The starting design is a 120-residue nanobody that sits against a largely helical face of its target, an anti-sigma factor antagonist from Thermomonosporaceae.

Target sequence: MDFDISLLHHDSCTLLRIQGEIDVVSRARFEESMLGVLDAGQAMIVDMRQVTFCDSTGLNAIVSANRRAAERDVPIALVAPPPRVERVFHITGIDQYVPVYGSVREAIGSFGTPP

Starting binder: EVQVVESGGGLVQPGGSLRLSCAASGFTLPFSSYIVGWYRQAPGNQHERVAIITNGGDTFYPDSVKGRFTISRDNAKNTGYLQMNSLKSEDTAVYYCAAVTLRDPDLEYWGQGTQVTVSS

Every structure and binding effect described here is inferred by computation, not observed. Numbering is sequential along each chain and follows no antibody scheme.

The binder's I35 in CDR1, I52 and F60 in CDR2, and V100 and L102 in CDR3 cover a mostly nonpolar patch formed by target L59, V63, V85, V88, T92, I94 and Y97. Binder D58 and E108 form salt bridges with target R67 and R87, respectively. The framework adds hydrogen bonds from Y39 and R49, and the CDR3 backbone bonds to target R84. Each design mutates the best binder so far, called the incumbent.

## Design 1: Y34→R + D58→Y

The predicted verdict on Y34→R + D58→Y is detrimental. Binder Y34 has no steady contact, whereas D58 rests against target V63 and pairs with R67. Tyrosine removes the charge needed for that pairing, a plausible cost, although the variant has no reliable pose to confirm it.

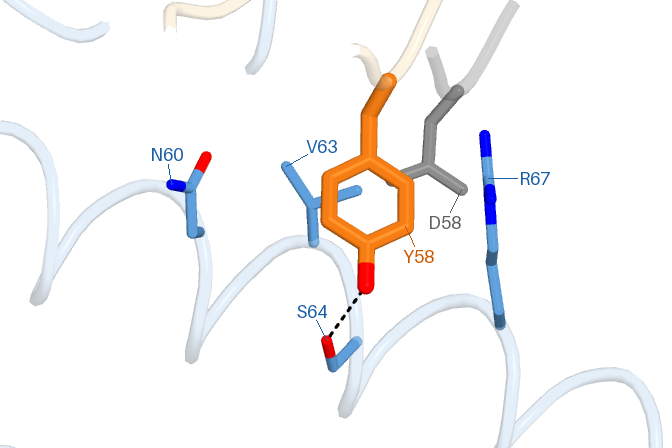
D58→Y beside target V63, S64 and R67, with the old side chain gray, the new one orange and target residues blue. Throughout, dashed lines are the polar contacts of just the one model drawn; the discussion ignores those that don't recur across predictions.

## Design 2: I35→L + Y61→N

The modelled binding of I35→L + Y61→N is on par with that of the incumbent, which stays. Leucine keeps the contact with target L59 but gives up T92. Binder position 61 bonds to target Y97 through its backbone, which probably explains why its side chain can change.

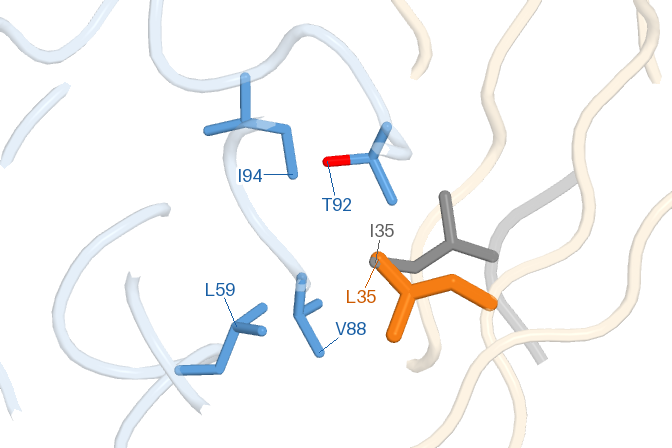
I35→L among target L59, V88, T92 and I94.

## Design 3: T54→V + Y61→N

T54→V + Y61→N yields a binder expected to grip about as firmly as the incumbent. Binder T54 only grazes target V63 and I94, while the similarly shaped but nonpolar valine settles against L59 and V63. Binder N61 keeps the backbone bond to target Y97, but binder L107 leaves target R84. The changes bring no predicted gain, and neither is kept.

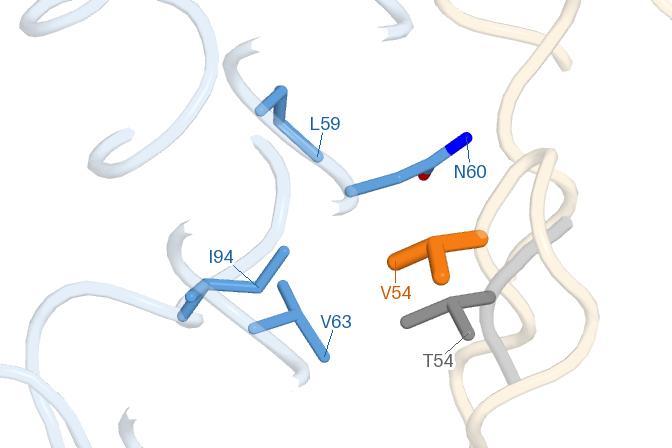
T54→V near target L59, N60, V63 and I94.

## Design 4: D58→K + L107→I

Prediction places D58→K + L107→I far below the incumbent. Lysine puts a positive charge where aspartate pairs with target R67, so repulsion is a likely cause. Isoleucine also reshapes a side chain lying against target R84 and R87. No dependable pose emerges, and the two effects cannot be separated.

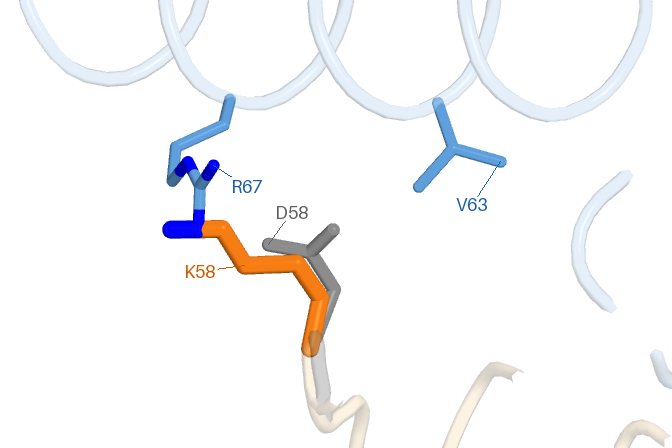
D58→K laid onto the incumbent's pose, beside target V63 and R67.

## Design 5: F60→A + V100→Y + L102→H

Following F60→A + V100→Y + L102→H, the complex is predicted to be far less stable, and its geometry is uncertain. Alanine removes the ring that covers target V63, I94 and Y97. Tyrosine may crowd target V88 and T92, and histidine brings polarity beside target L59 and V85. Any of these could disturb the nonpolar core.

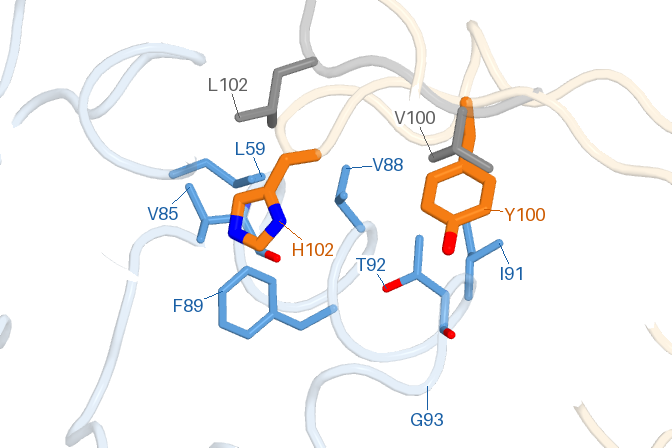
L102→H and V100→Y laid onto the incumbent's pose, near target L59, V85, V88 and T92.

## Design 6: I52→Q + T54→F

For I52→Q + T54→F, the computed binding is weaker than the incumbent's. Glutamine puts a polar amide where isoleucine rests against target T92, and phenylalanine adds a large ring where threonine just reaches target V63 and I94. Poorer packing or crowding could follow, but the pose is too uncertain to tell.

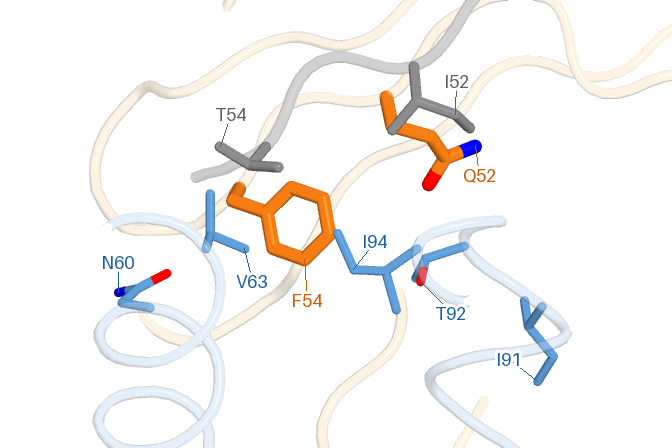
T54→F and I52→Q near target N60, V63, T92 and I94.

## Design 7: I52→S + V100→S

I52→S + V100→S is predicted to be detrimental. Both original side chains touch target T92, and binder V100 also meets target V88. Two small, polar serines would probably leave this surface poorly covered, though the model settles on no clear arrangement.

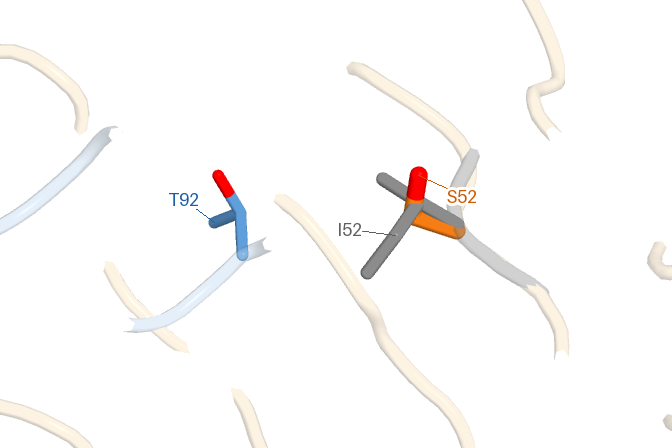
I52→S laid onto the incumbent's pose, beside target T92.

## Design 8: T54→R + L107→K

The T54→R + L107→K variant has computed binding on par with the incumbent's and is not adopted. The pose shifts, and arginine reaches out to hydrogen-bond with target Y97 and the backbone of T92. Lysine loses leucine's contacts with target R84 and R87, and binder I52 leaves target T92. New polar bonds may simply offset lost packing.

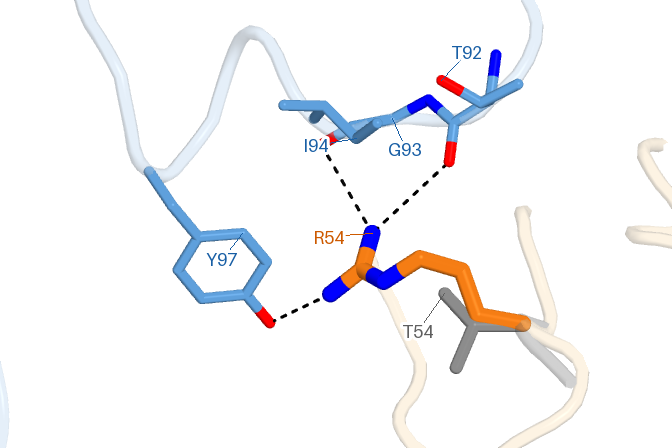
T54→R near target T92, G93, I94 and Y97, with the old binder laid onto the new pose.

## Design 9: D58→M + V100→G + L102→I

D58→M + V100→G + L102→I yields a binder expected to grip less firmly. Methionine cannot form the salt bridge to target R67, glycine offers no side chain to target V88 and T92, and isoleucine moves the branch point of the widely engaged binder L102. Without a trustworthy pose, each remains only a candidate cause.

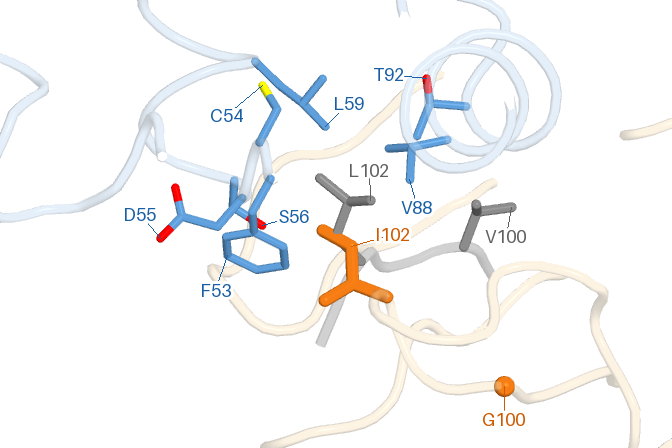
L102→I and V100→G near target D55, L59, V88 and T92.

## Design 10: T54→E + F60→Y

Modelling places T54→E + F60→Y below the incumbent. Neither new side chain holds a steady contact, so the ring's packing against target V63, I94 and Y97 disappears, as does the backbone bond from binder Y61 to target Y97. A negative charge and an extra hydroxyl may be hard to accommodate beside this nonpolar patch.

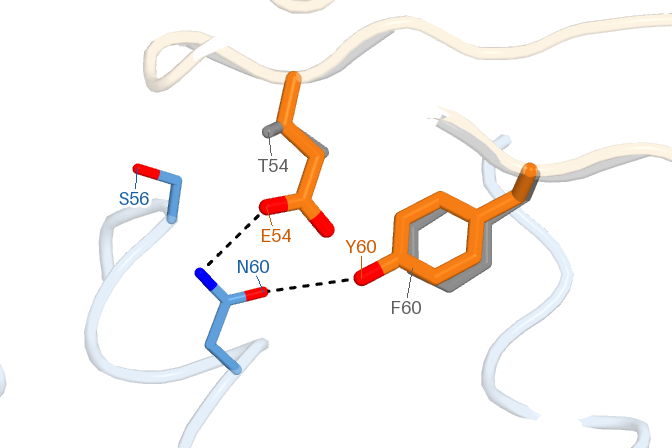
F60→Y and T54→E with target S56 and N60, the old binder laid onto the new pose.

## Design 11: I35→V + V100→A + R103→T

Following I35→V + V100→A + R103→T, the modelled complex is far less stable and has no well-defined pose. Binder R103 only brushes target S56, but the other two mutations shorten side chains that cover target L59, V88 and T92. Small trims made together may leave gaps in the core.

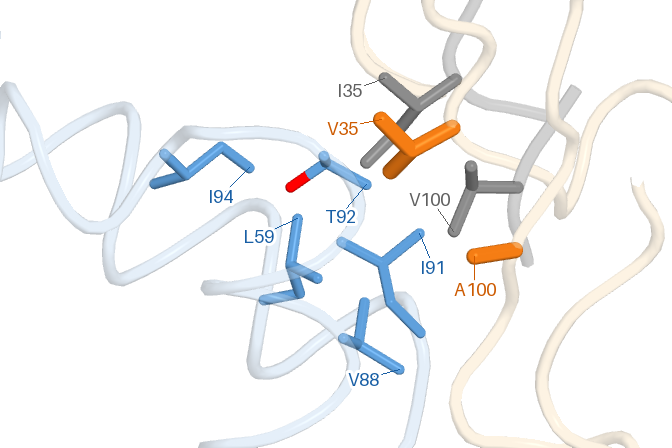
I35→V and V100→A near target L59, V88, I91 and T92.

## Design 12: D58→W + L102→H

D58→W + L102→H is computed to bind more weakly. Tryptophan lies against target V63, S64 and R67 but cannot form a salt bridge, and binder E108 also loses its bridge to target R87. Histidine keeps leucine's partners and adds a hydrogen bond to the backbone of target C54. The added contacts apparently fail to repay the lost charge pairs or the burial of a polar ring.

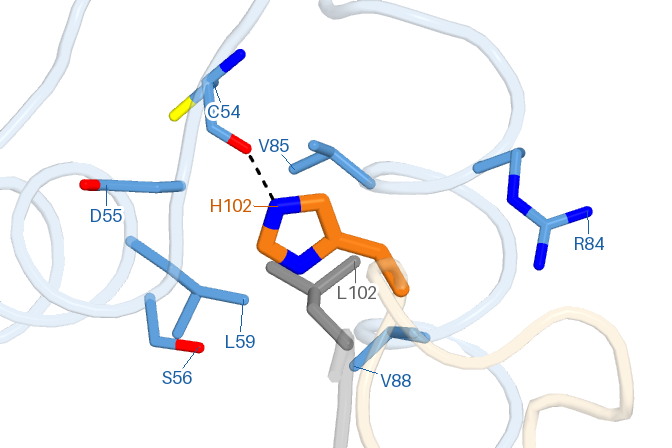
L102→H among target C54, D55, L59, R84, V85 and V88.

## Design 13: I52→R + L107→I + E108→D

The predicted verdict on I52→R + L107→I + E108→D is strongly detrimental. Arginine brings bulk and charge to a packing site on target T92, while the other mutations reshape or shorten side chains facing target R84, R87 and I91. A need for nonpolar packing at binder position 52 would fit designs 6 and 7 too, but no reliable pose tests it.

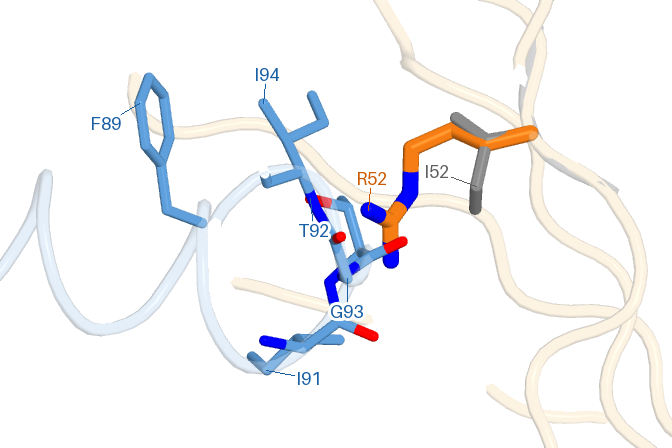
I52→R laid onto the incumbent's pose, near target I91, T92, G93 and I94.

## Design 14: L29→T + N55→D

For L29→T + N55→D, predicted binding is stronger than the incumbent's, and both mutations are carried forward. Binder N55 scarcely reaches target N60, whereas aspartate hydrogen-bonds to target S56 and N60. A carboxylate is a good acceptor for their hydroxyl and amide groups. Binder position 29 has no steady contact before or after, so aspartate is the likelier contributor, though it is not tested alone.

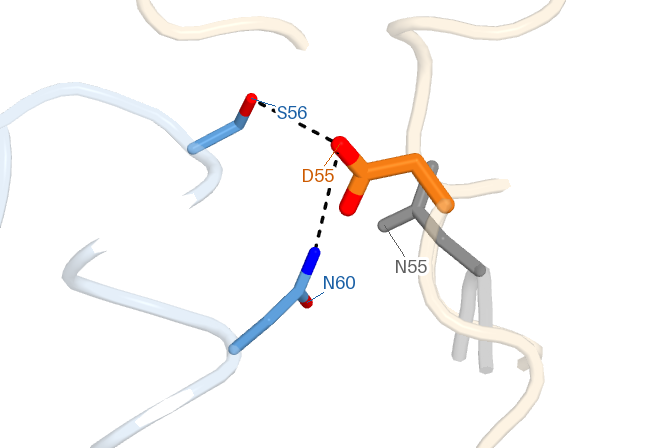
N55→D beside target S56 and N60.

## Design 15: I35→H + L107→F

I35→H + L107→F yields a binder expected to grip far less firmly than the new incumbent. Histidine places a polar ring where isoleucine meets target L59 and T92, and phenylalanine adds bulk near target R84 and R87. Either ring may fit badly, but the bound geometry is unresolved.

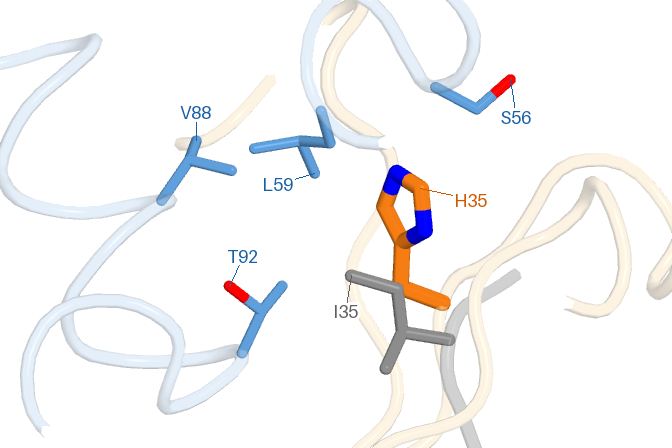
I35→H near target S56, L59, V88 and T92.

## Design 16: T59→R + F60→L + E108→A

Prediction places T59→R + F60→L + E108→A above the incumbent, and all three are kept. Arginine makes no steady contact. Leucine retains target Y97 but releases V63, and alanine retains target I91 while giving up the salt bridge to R87. Elsewhere, binder T54 gains target V63, and binder V100 and L107 close onto target I91, although some contact with target R84 is lost. Better packing by neighbours may outweigh the losses, but no single mutation can be credited.

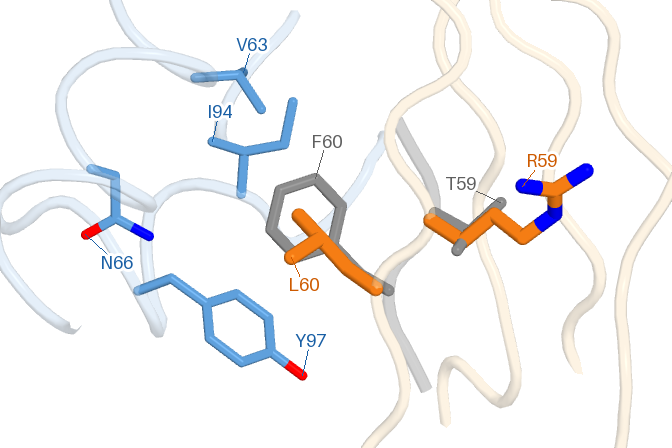
F60→L and T59→R near target V63, N66, I94 and Y97.

## Design 17: V36→I + T101→S

Following V36→I + T101→S, the complex is predicted to be more stable, and both mutations are kept. Binder position 36 has no steady contact, and position 101 trades a glancing touch on target V88 for one on R84. Binder Y39 moves its hydrogen bond from the backbone of target I91 to that of T92, while binder I52 leaves target T92 and binder R49 gains packing against target Q96. Direct contacts do not explain the gain, which may reflect a subtle reseating.

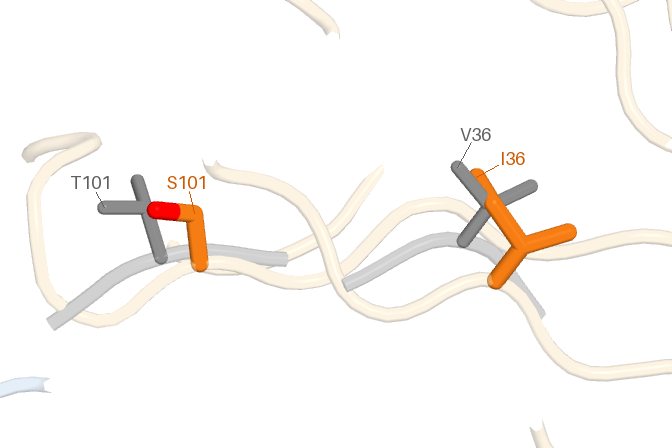
T101→S and V36→I, with no target residue close enough to be drawn.

## What the predictions favor

Design 17 is the best overall, carrying L29→T + V36→I + N55→D + T59→R + F60→L + T101→S + E108→A. Its predicted binding is far better than the starting design's, and its interface is modelled with confidence.

Final binder: EVQVVESGGGLVQPGGSLRLSCAASGFTTPFSSYIIGWYRQAPGNQHERVAIITDGGDRLYPDSVKGRFTISRDNAKNTGYLQMNSLKSEDTAVYYCAAVSLRDPDLAYWGQGTQVTVSS

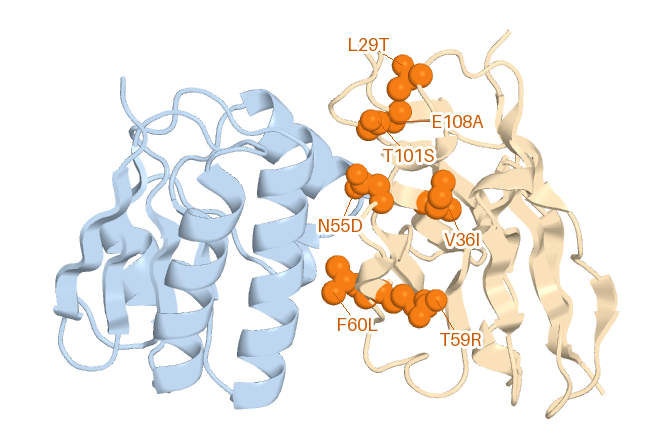
The whole final complex, with the target pale blue, the binder pale orange and side chains that differ from the start as orange spheres.

The predictions favor a core of medium-sized aliphatic side chains, with binder I35, I52, V100 and L102 covering target L59, V85, V88 and the stretch from I91 to I94. Leucine is tolerated at binder position 35 and serves at 60, while L107 and a small A108 help cover target I91 without a salt bridge to R87.

Around that core, they favor aspartate at binder position 55, facing target N60, and at 58, facing target S64 and R67. Framework Y39 and R49 bond to the target's backbone, and the binder's backbone bonds to target R84 and Y97.

Because the mutations come in groups, the cautions for single positions are inferences. The predictions disfavor removing or reversing the charge at binder position 58, shrinking the core side chains, and replacing them with polar or bulky ones, even when a replacement adds contacts.